The target was an OmpA-like domain-containing protein from a Bacteroidales bacterium. Its site comprised an exposed strand near the C-terminus and the helices and loops beside it.

Target sequence: MDILTSNPNISIELSAHTDFVGNNQSNKVLSERRAQAVVDYLVSKGIARARLTSVGYGEEKPFVVDAVAAKKYPFLKENDILTEEFVSKLTPEQQEQANQINRRTEFRVLTTTYQ

Starting minibinder, 68 residues: SSPSFTLRLYINWPKDADDDDEDFLSVFHRIFEILESSDSVDEFIEKLKRLLAELSGKNITVSVIPFN

Modelled complex:
């Protein structure tokens, strides 16, 4: 690792999300544990904890379909939102695919400048 | 202050993965290393595409959404 080339302005927000299987509170707790597991792993690899924020949203922030997902999954259109209502109208196979999409960790890169 | 750029990546959590599955967790570390070694969004995306090619066939989906 070349610490002289590190980018000290980069902060990372890690958010974990679940599908709608189970209750909201259990999914919140699960997602918080998963986000923390990623943070703990990164810290164990030498990344400063101060650069990392973790949050679990449970099922509260469903996936918004982008162009990549729309190409991979023909039953989805760009900007569809994979809410519980949307997913409930899908076939059982499509529901499992949508649930897999909603079970995700987001890795948001934030760069702050003081110029 | 506002960030110079913002990226979002979506990495799917495998349905049956243990919270401490090192093979899955190491992907996050690989991504962080690519972030630290890159001097631009374009360089990051290029290096990320190479990582994704290595992970072909795994149950991992990555989407990048830059803010301009």
């Amino acid at each position: 690792m070349d610490i002289l080339t590190s980018n000290p302005n980069i902060s990372i927000e890690l958010s974990a999300h679940t599908d709608f299987v189970g209750n909201n509170q259990s999914n919140k707790v699960l997602s918080e544990r998963r986000a923390q597991a990623v943070v703990d792993y990164l810290v164990s690899k030498g990344i400063a904890r101060a650069r990392l924020t973790s949050v679990g949203y449970g099922e509260e922030k469903p996936f918004v379909v982008d162009a990549v997902a729309a190409k991979k999954y023909p039953f989805l259109k760009e900007n569809d939102i994979l809410t519980e209502e949307f997913v409930s109208k899908l076939t059982p196979e499509q529901q499992e695919q949508a649930n897999q999409i909603n079970r995700r960790t987001e890795f948001r890169v934030l760069t702050t400048t003081y110029q | 202050s506002s960030p110079s750029f913002t990226l979002r990546l979506y990495i799917n959590w495998p349905k049956d993965a243990d919270d401490d599955d090192e093979d899955f967790l190491s992907v996050f570390h690989r991504i962080f290393e690519i972030l630290e070694s890159s001097d631009s969004v374009d360089e990051f995306i290029e290096k990320l595409k190479r990582l994704l090619a290595e992970l072909s066939g795994k149950n991992i989906t990555v989407s990048v959404i830059p803010f301009n």

None of these binders was made or assayed; all structures and binding effects were computed.

In the starting model, the binder's first strand paired with target Thr105, Phe107 and Val109 through backbone hydrogen bonds, while its first helix lay against target Val38, Tyr41, Leu42 and Phe107. Each step altered the incumbent, the best design so far. Residues below are the binder's unless marked as the target's.

Step 1 changed Thr6 to Tyr and Ser26 to Glu, and the pair was computed to be favorable. On the first strand, Tyr6 kept threonine's contact with target Leu110. On the helix, Ser26 had only rested against target Tyr41, whereas the longer glutamate also hydrogen-bonded to it. That bond may have helped, though the substitutions were not separated. Both were carried forward.

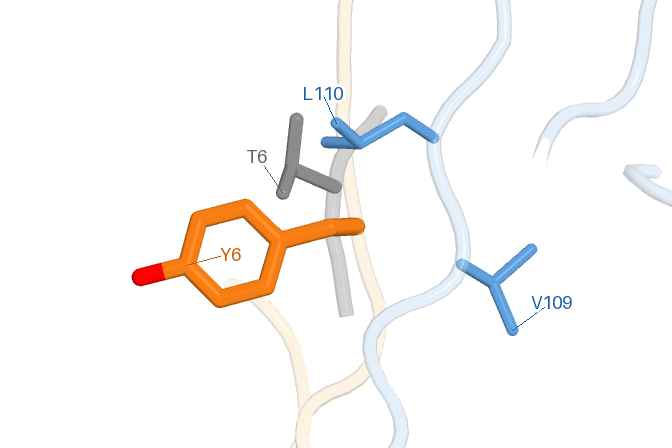
Thr6 to Tyr beside target Val109 and Leu110, with the old side chain gray, the new one orange and target residues blue. The close-ups each come from a single predicted structure, whose polar contacts are dashed; the text goes by what most predictions agree on, which may be fewer bonds.

Step 2 tried Ser40 to Val and Ser63 to Thr, with a neutral predicted effect. Neither serine had a lasting contact. Val40, in a loop, grazed target Met1 and Leu4, and Thr63, on the second strand, met target Val68. These peripheral contacts apparently added little, and the incumbent stayed.

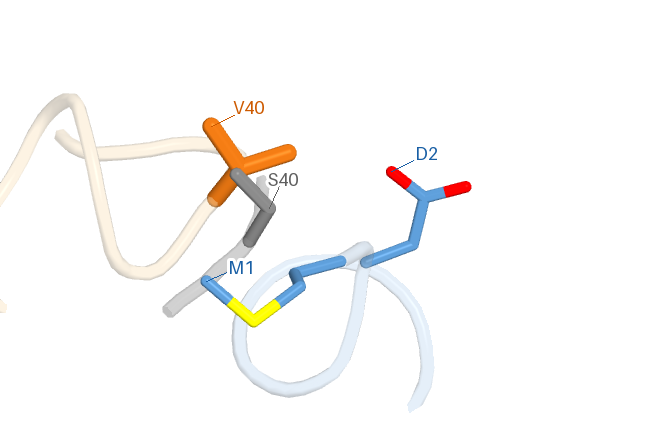
Ser40 to Val near target Met1 and Asp2.

In step 3, Asp39 to Arg and Ile65 to Lys were computed to make little difference. Arg39 reached target Asp2 from a previously unengaged loop position, while Lys65 loosened the second strand's contact with target Asp66. Neither positive charge formed a salt bridge, and neither was kept.

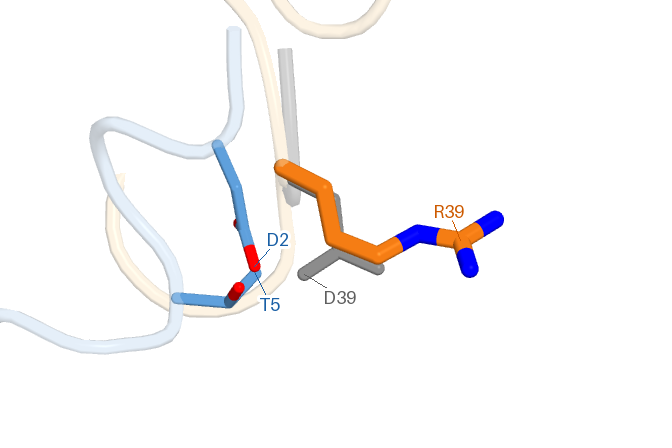
Asp39 to Arg near target Asp2 and Thr5.

Step 4 introduced Ser2 to Leu and Glu26 to Pro; the predicted effect was negative. Near the N-terminus, Leu2 lost serine's contact with target Tyr114. Pro26 still touched target Tyr41 but could not hydrogen-bond to it, and proline may also have strained the helix. Both were discarded.

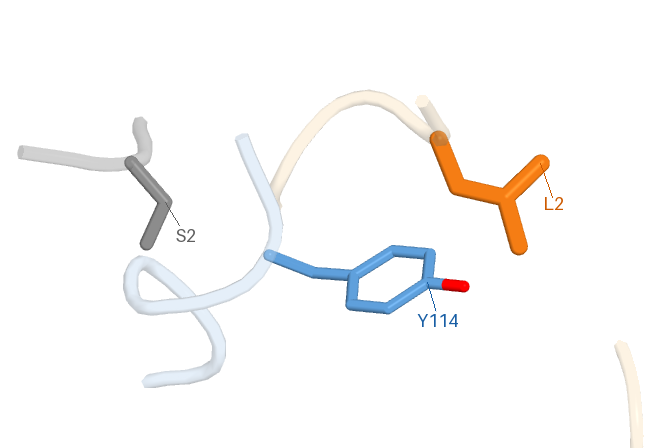
Ser2 to Leu near target Tyr114, with the old binder laid onto the new pose.

For step 5, Leu9 to Val and Asp39 to Glu, the prediction was essentially unchanged. On the first strand, Val9 kept the backbone bond to target Phe107 but lost leucine's packing against it, while Glu39 picked up target Thr5. The incumbent stood.

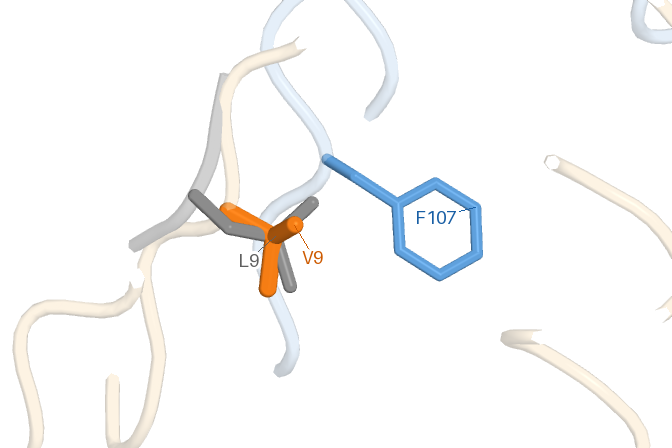
Leu9 to Val beside target Phe107.

Step 6, His29 to Met and Leu35 to Trp, was computed to be unfavorable. On the helix, Met29 kept target Leu42 and Lys45 but traded target Tyr41 for Ile47. Trp35 added target Leu4 to leucine's contact with target Val109. The contacts did not clearly explain the decline, and the pair was dropped.

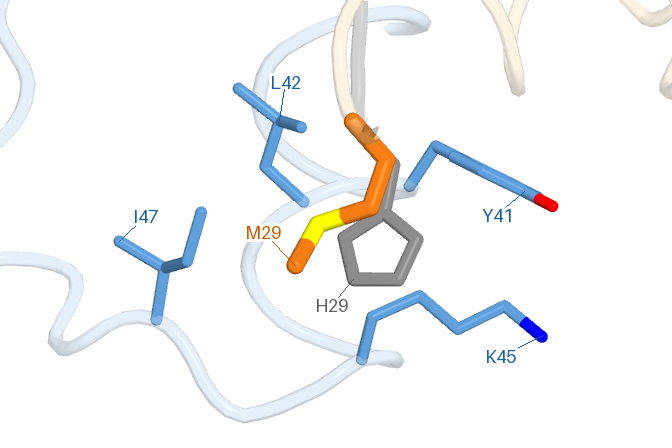
His29 to Met among target Tyr41, Leu42, Lys45 and Ile47.

Step 7 made Ser40 to Ala and Ile65 to Thr, with no appreciable predicted effect. Position 40 remained unengaged, and Thr65 gave up isoleucine's contact with target Asp66, suggesting that this contact mattered little. Neither was retained.

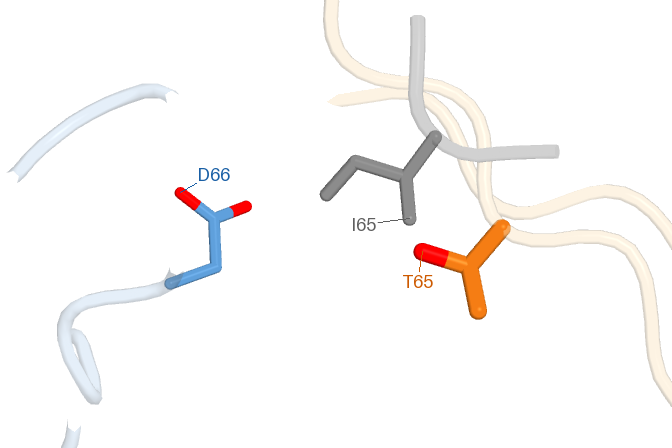
Ile65 to Thr near target Asp66.

Step 8 changed Asp19 to Gln and Glu36 to Ala, and the predicted effect was positive. Loop residue Asp19 had formed salt bridges with target Arg33 and Arg34; glutamine simply lay against the latter. On the helix, Ala36 gave up a salt bridge to target Arg51 and brushed target Asn7 and Ile10. Elsewhere, Tyr6 and Leu7 gained packing against target Val109. Closer strand packing may have outweighed the lost charge pairs, though neither substitution could be credited alone. Both entered the incumbent.

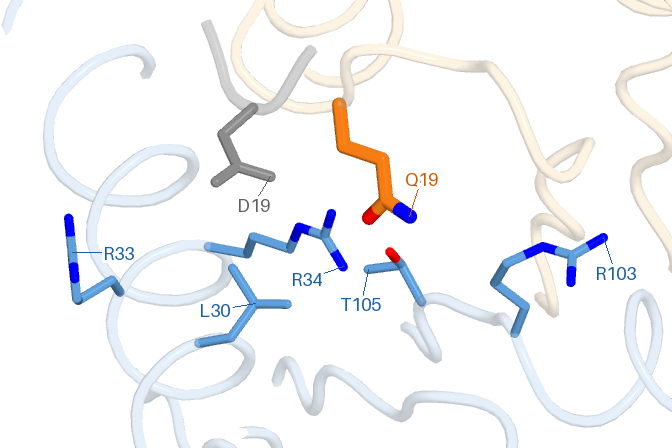
Asp19 to Gln near target Arg33, Arg34 and Arg103.

In step 9, Asp20 to Glu and Glu33 to Met were computed to be favorable. From its loop, Asp20 had only skimmed target Arg34 and Ala37. One methylene longer, Glu20 settled against target Arg33 and Ala37 and formed a salt bridge with that arginine. Helix position 33 went from no lasting contact to a faint one with target Ile3. Glutamate's reach seemed the likelier contributor, and both were carried forward.

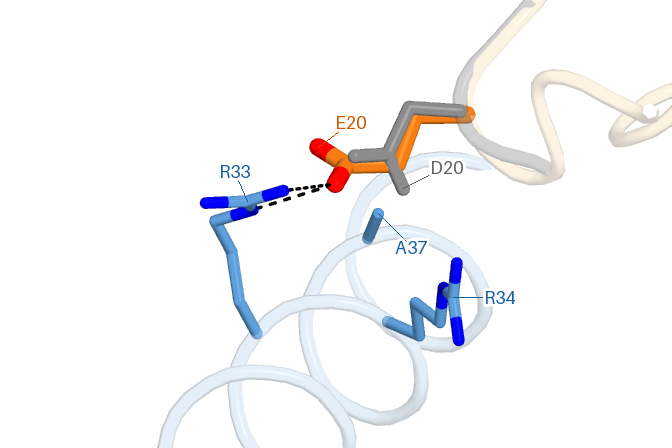
Asp20 to Glu beside target Arg33, Arg34 and Ala37.

Step 10 combined Pro3 to Val with Asn12 to Arg, and the predicted effect was strongly negative. Position 3 stayed marginal. At the end of the first strand, Asn12 had hydrogen-bonded to the backbone of target Gln100 and Ile101. Arginine still bonded to target Gln100 but lost those backbone interactions and approached the like-charged target Lys72. Leu7 also lost its strand pairing. Poor fit and repulsion were plausible causes, and the pair was rejected.

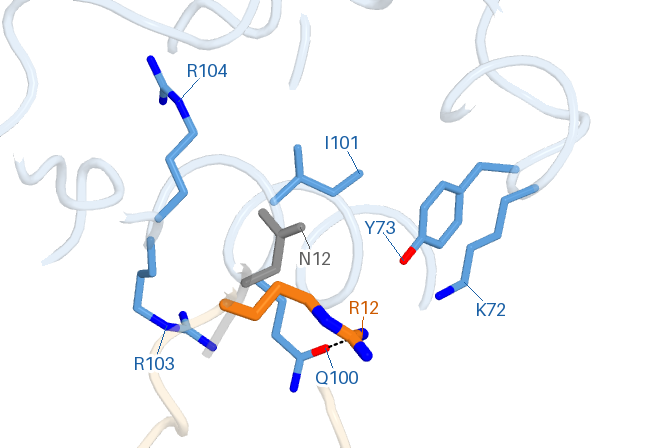
Asn12 to Arg near target Lys72, Gln100 and Ile101.

Step 11, Tyr6 to Arg and His29 to Tyr, had a negative predicted effect. In the incumbent, Tyr6 hydrogen-bonded to target Arg108 and lay across target residues 108 to 110. Arg6 kept only target Leu110 and put a positive charge beside target Arg108. Tyr29 extended histidine's contact with target Lys45 to target Tyr41, Leu42 and Ile47. Neither was adopted.

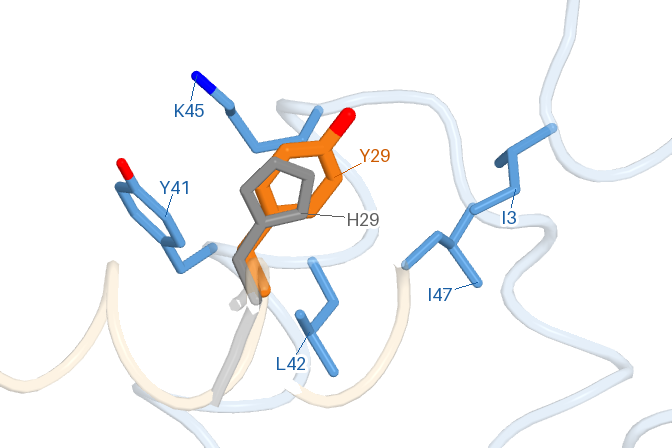
His29 to Tyr among target Tyr41, Leu42, Lys45 and Ile47.

In step 12, Leu9 to Ile and Phe28 to Pro were computed to be unfavorable. Ile9 preserved leucine's contacts. Phe28 had sat against target Val38, Thr105 and Phe107; proline lost the threonine and probably distorted the helix. The Glu20 salt bridge also disappeared, and the incumbent remained.

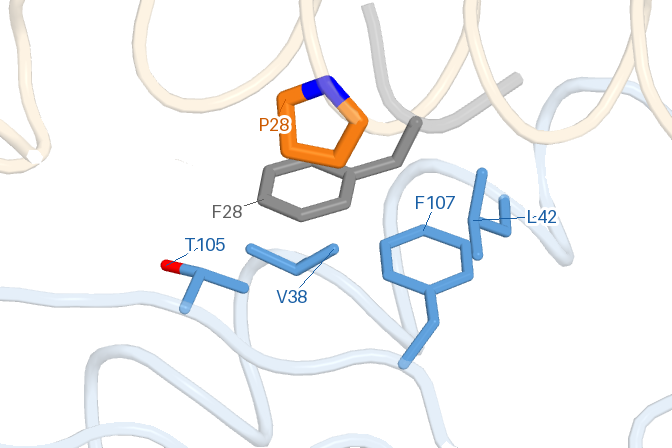
Phe28 to Pro beside target Val38, Thr105 and Phe107.

Step 13 paired His29 to Tyr with Asp39 to Lys and was computed to be neutral. Tyr29 again added target Leu42 and Ile47, while position 39 stayed unengaged. The incumbent was kept, but tyrosine's apparent tolerance pointed to Arg6 as the likelier liability in step 11.

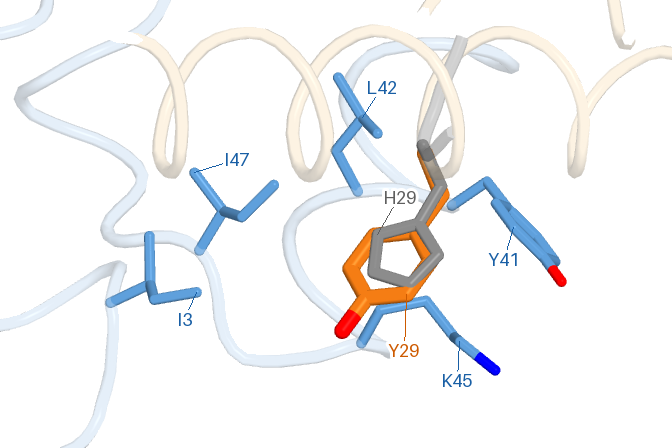
His29 to Tyr near target Leu42, Lys45 and Ile47.

For step 14, Leu9 to Arg and Phe28 to Ile, the predicted effect was strongly negative. Both original residues had contacted target Phe107, but the variant could not be placed reliably, leaving its contacts unknown. A charge in this hydrophobic patch, possibly compounded by losing the aromatic ring, was a reasonable suspect. Both were discarded.

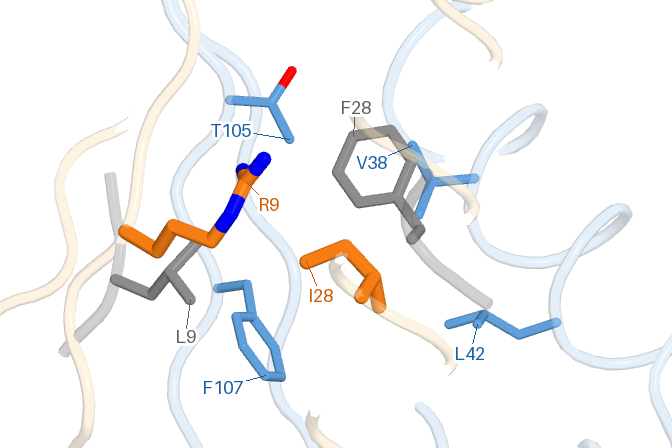
Phe28 to Ile and Leu9 to Arg near target Val38, Thr105 and Phe107.

Step 15 changed Leu9 to Ile and Tyr10 to Phe, a combination computed to be unfavorable. Ile9 still engaged target Phe107, and its strand neighbor Phe10 retained target Phe63 and Glu106. Contacts shifted elsewhere, with Arg8 leaving target Arg108 for Glu106, but offered no clear cause. The incumbent stood.

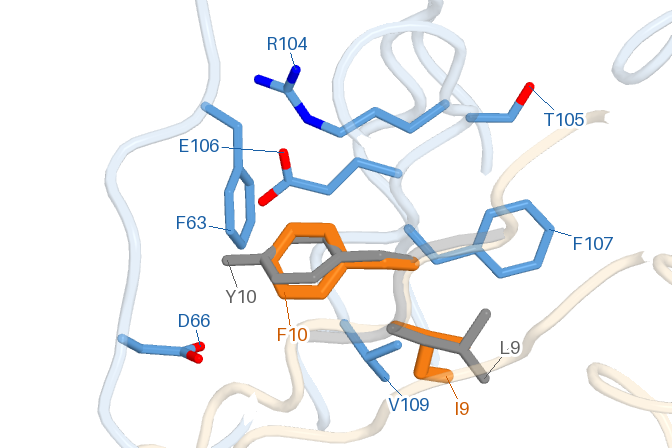
Tyr10 to Phe and Leu9 to Ile beside target Phe63, Glu106 and Phe107.

Step 16, Leu9 to Ile and Phe24 to Ala, had a large negative predicted effect. Ile9 again kept its contacts, and helix position 24 had no lasting target contact in either form. Yet the binder shifted, losing Trp13's hydrogen bond to target Thr105 and Gln19's contact with target Arg34. Phe24 may have supported the binder's own fold, though isoleucine's share was unresolved. The pair was dropped.

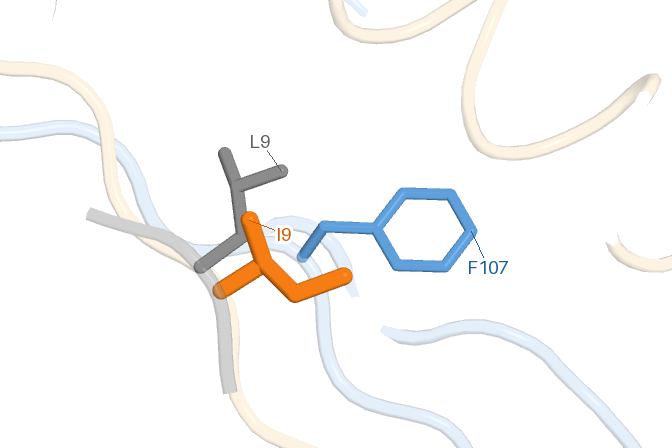
Leu9 to Ile beside target Phe107.

In step 17, Tyr6 to Arg and Phe28 to Asn were computed to be highly unfavorable. Arg6 lost tyrosine's hydrogen bond and packing, merely grazing target Val109. Asn28 lost target Thr105 and set a polar amide against target Val38 and Phe107, probably a poor match for that nonpolar surface. Neither was kept.

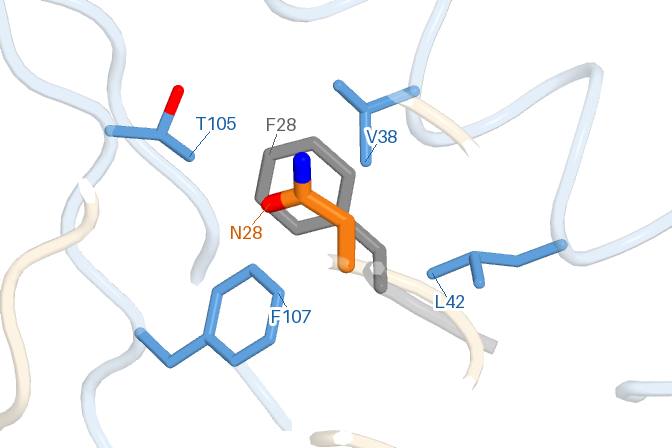
Phe28 to Asn near target Val38, Thr105 and Phe107.

The best design was the incumbent from step 9, carrying Thr6 to Tyr, Asp19 to Gln, Asp20 to Glu, Ser26 to Glu, Glu33 to Met and Glu36 to Ala. It was computed to be far more favorable than the start, with a confidently modelled interface.

Final sequence: SSPSFYLRLYINWPKDADQEDEDFLEVFHRIFMILASSDSVDEFIEKLKRLLAELSGKNITVSVIPFN

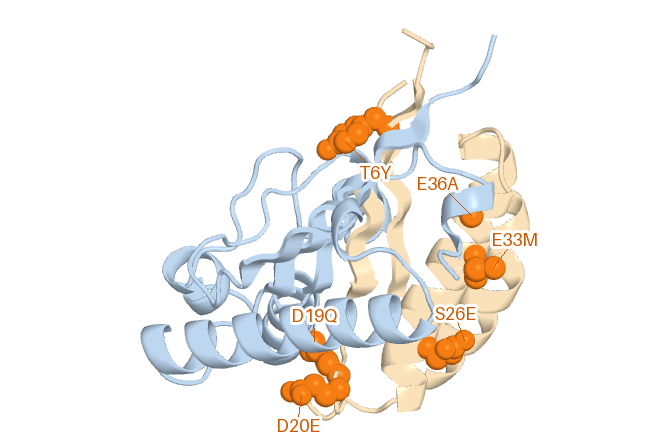
The final complex, with the target pale blue, the binder pale orange and side chains that differ from the start as orange spheres.

Overall, the predictions favored a binder strand paired along target Thr105 to Thr111, beside a helix covering the hydrophobic patch around target Val38 and Phe107. On the strand they favored tyrosine at 6, leucine at 9 (valine appeared tolerated) and a short amide at 12 to bond with the target backbone. On the helix they favored phenylalanines at 24 and 28 and glutamate at 26, facing target Tyr41. A glutamate at 20 reaching target Arg33 and neutral residues at 19 and 36 also accompanied gains, though all these preferences were inferred from paired substitutions. The predictions disfavored designs with arginine near target Arg108 or Lys72, polar side chains in the hydrophobic patch, proline in the helix or isoleucine at 9, and were largely indifferent to the substitutions at 39, 40, 63 and 65.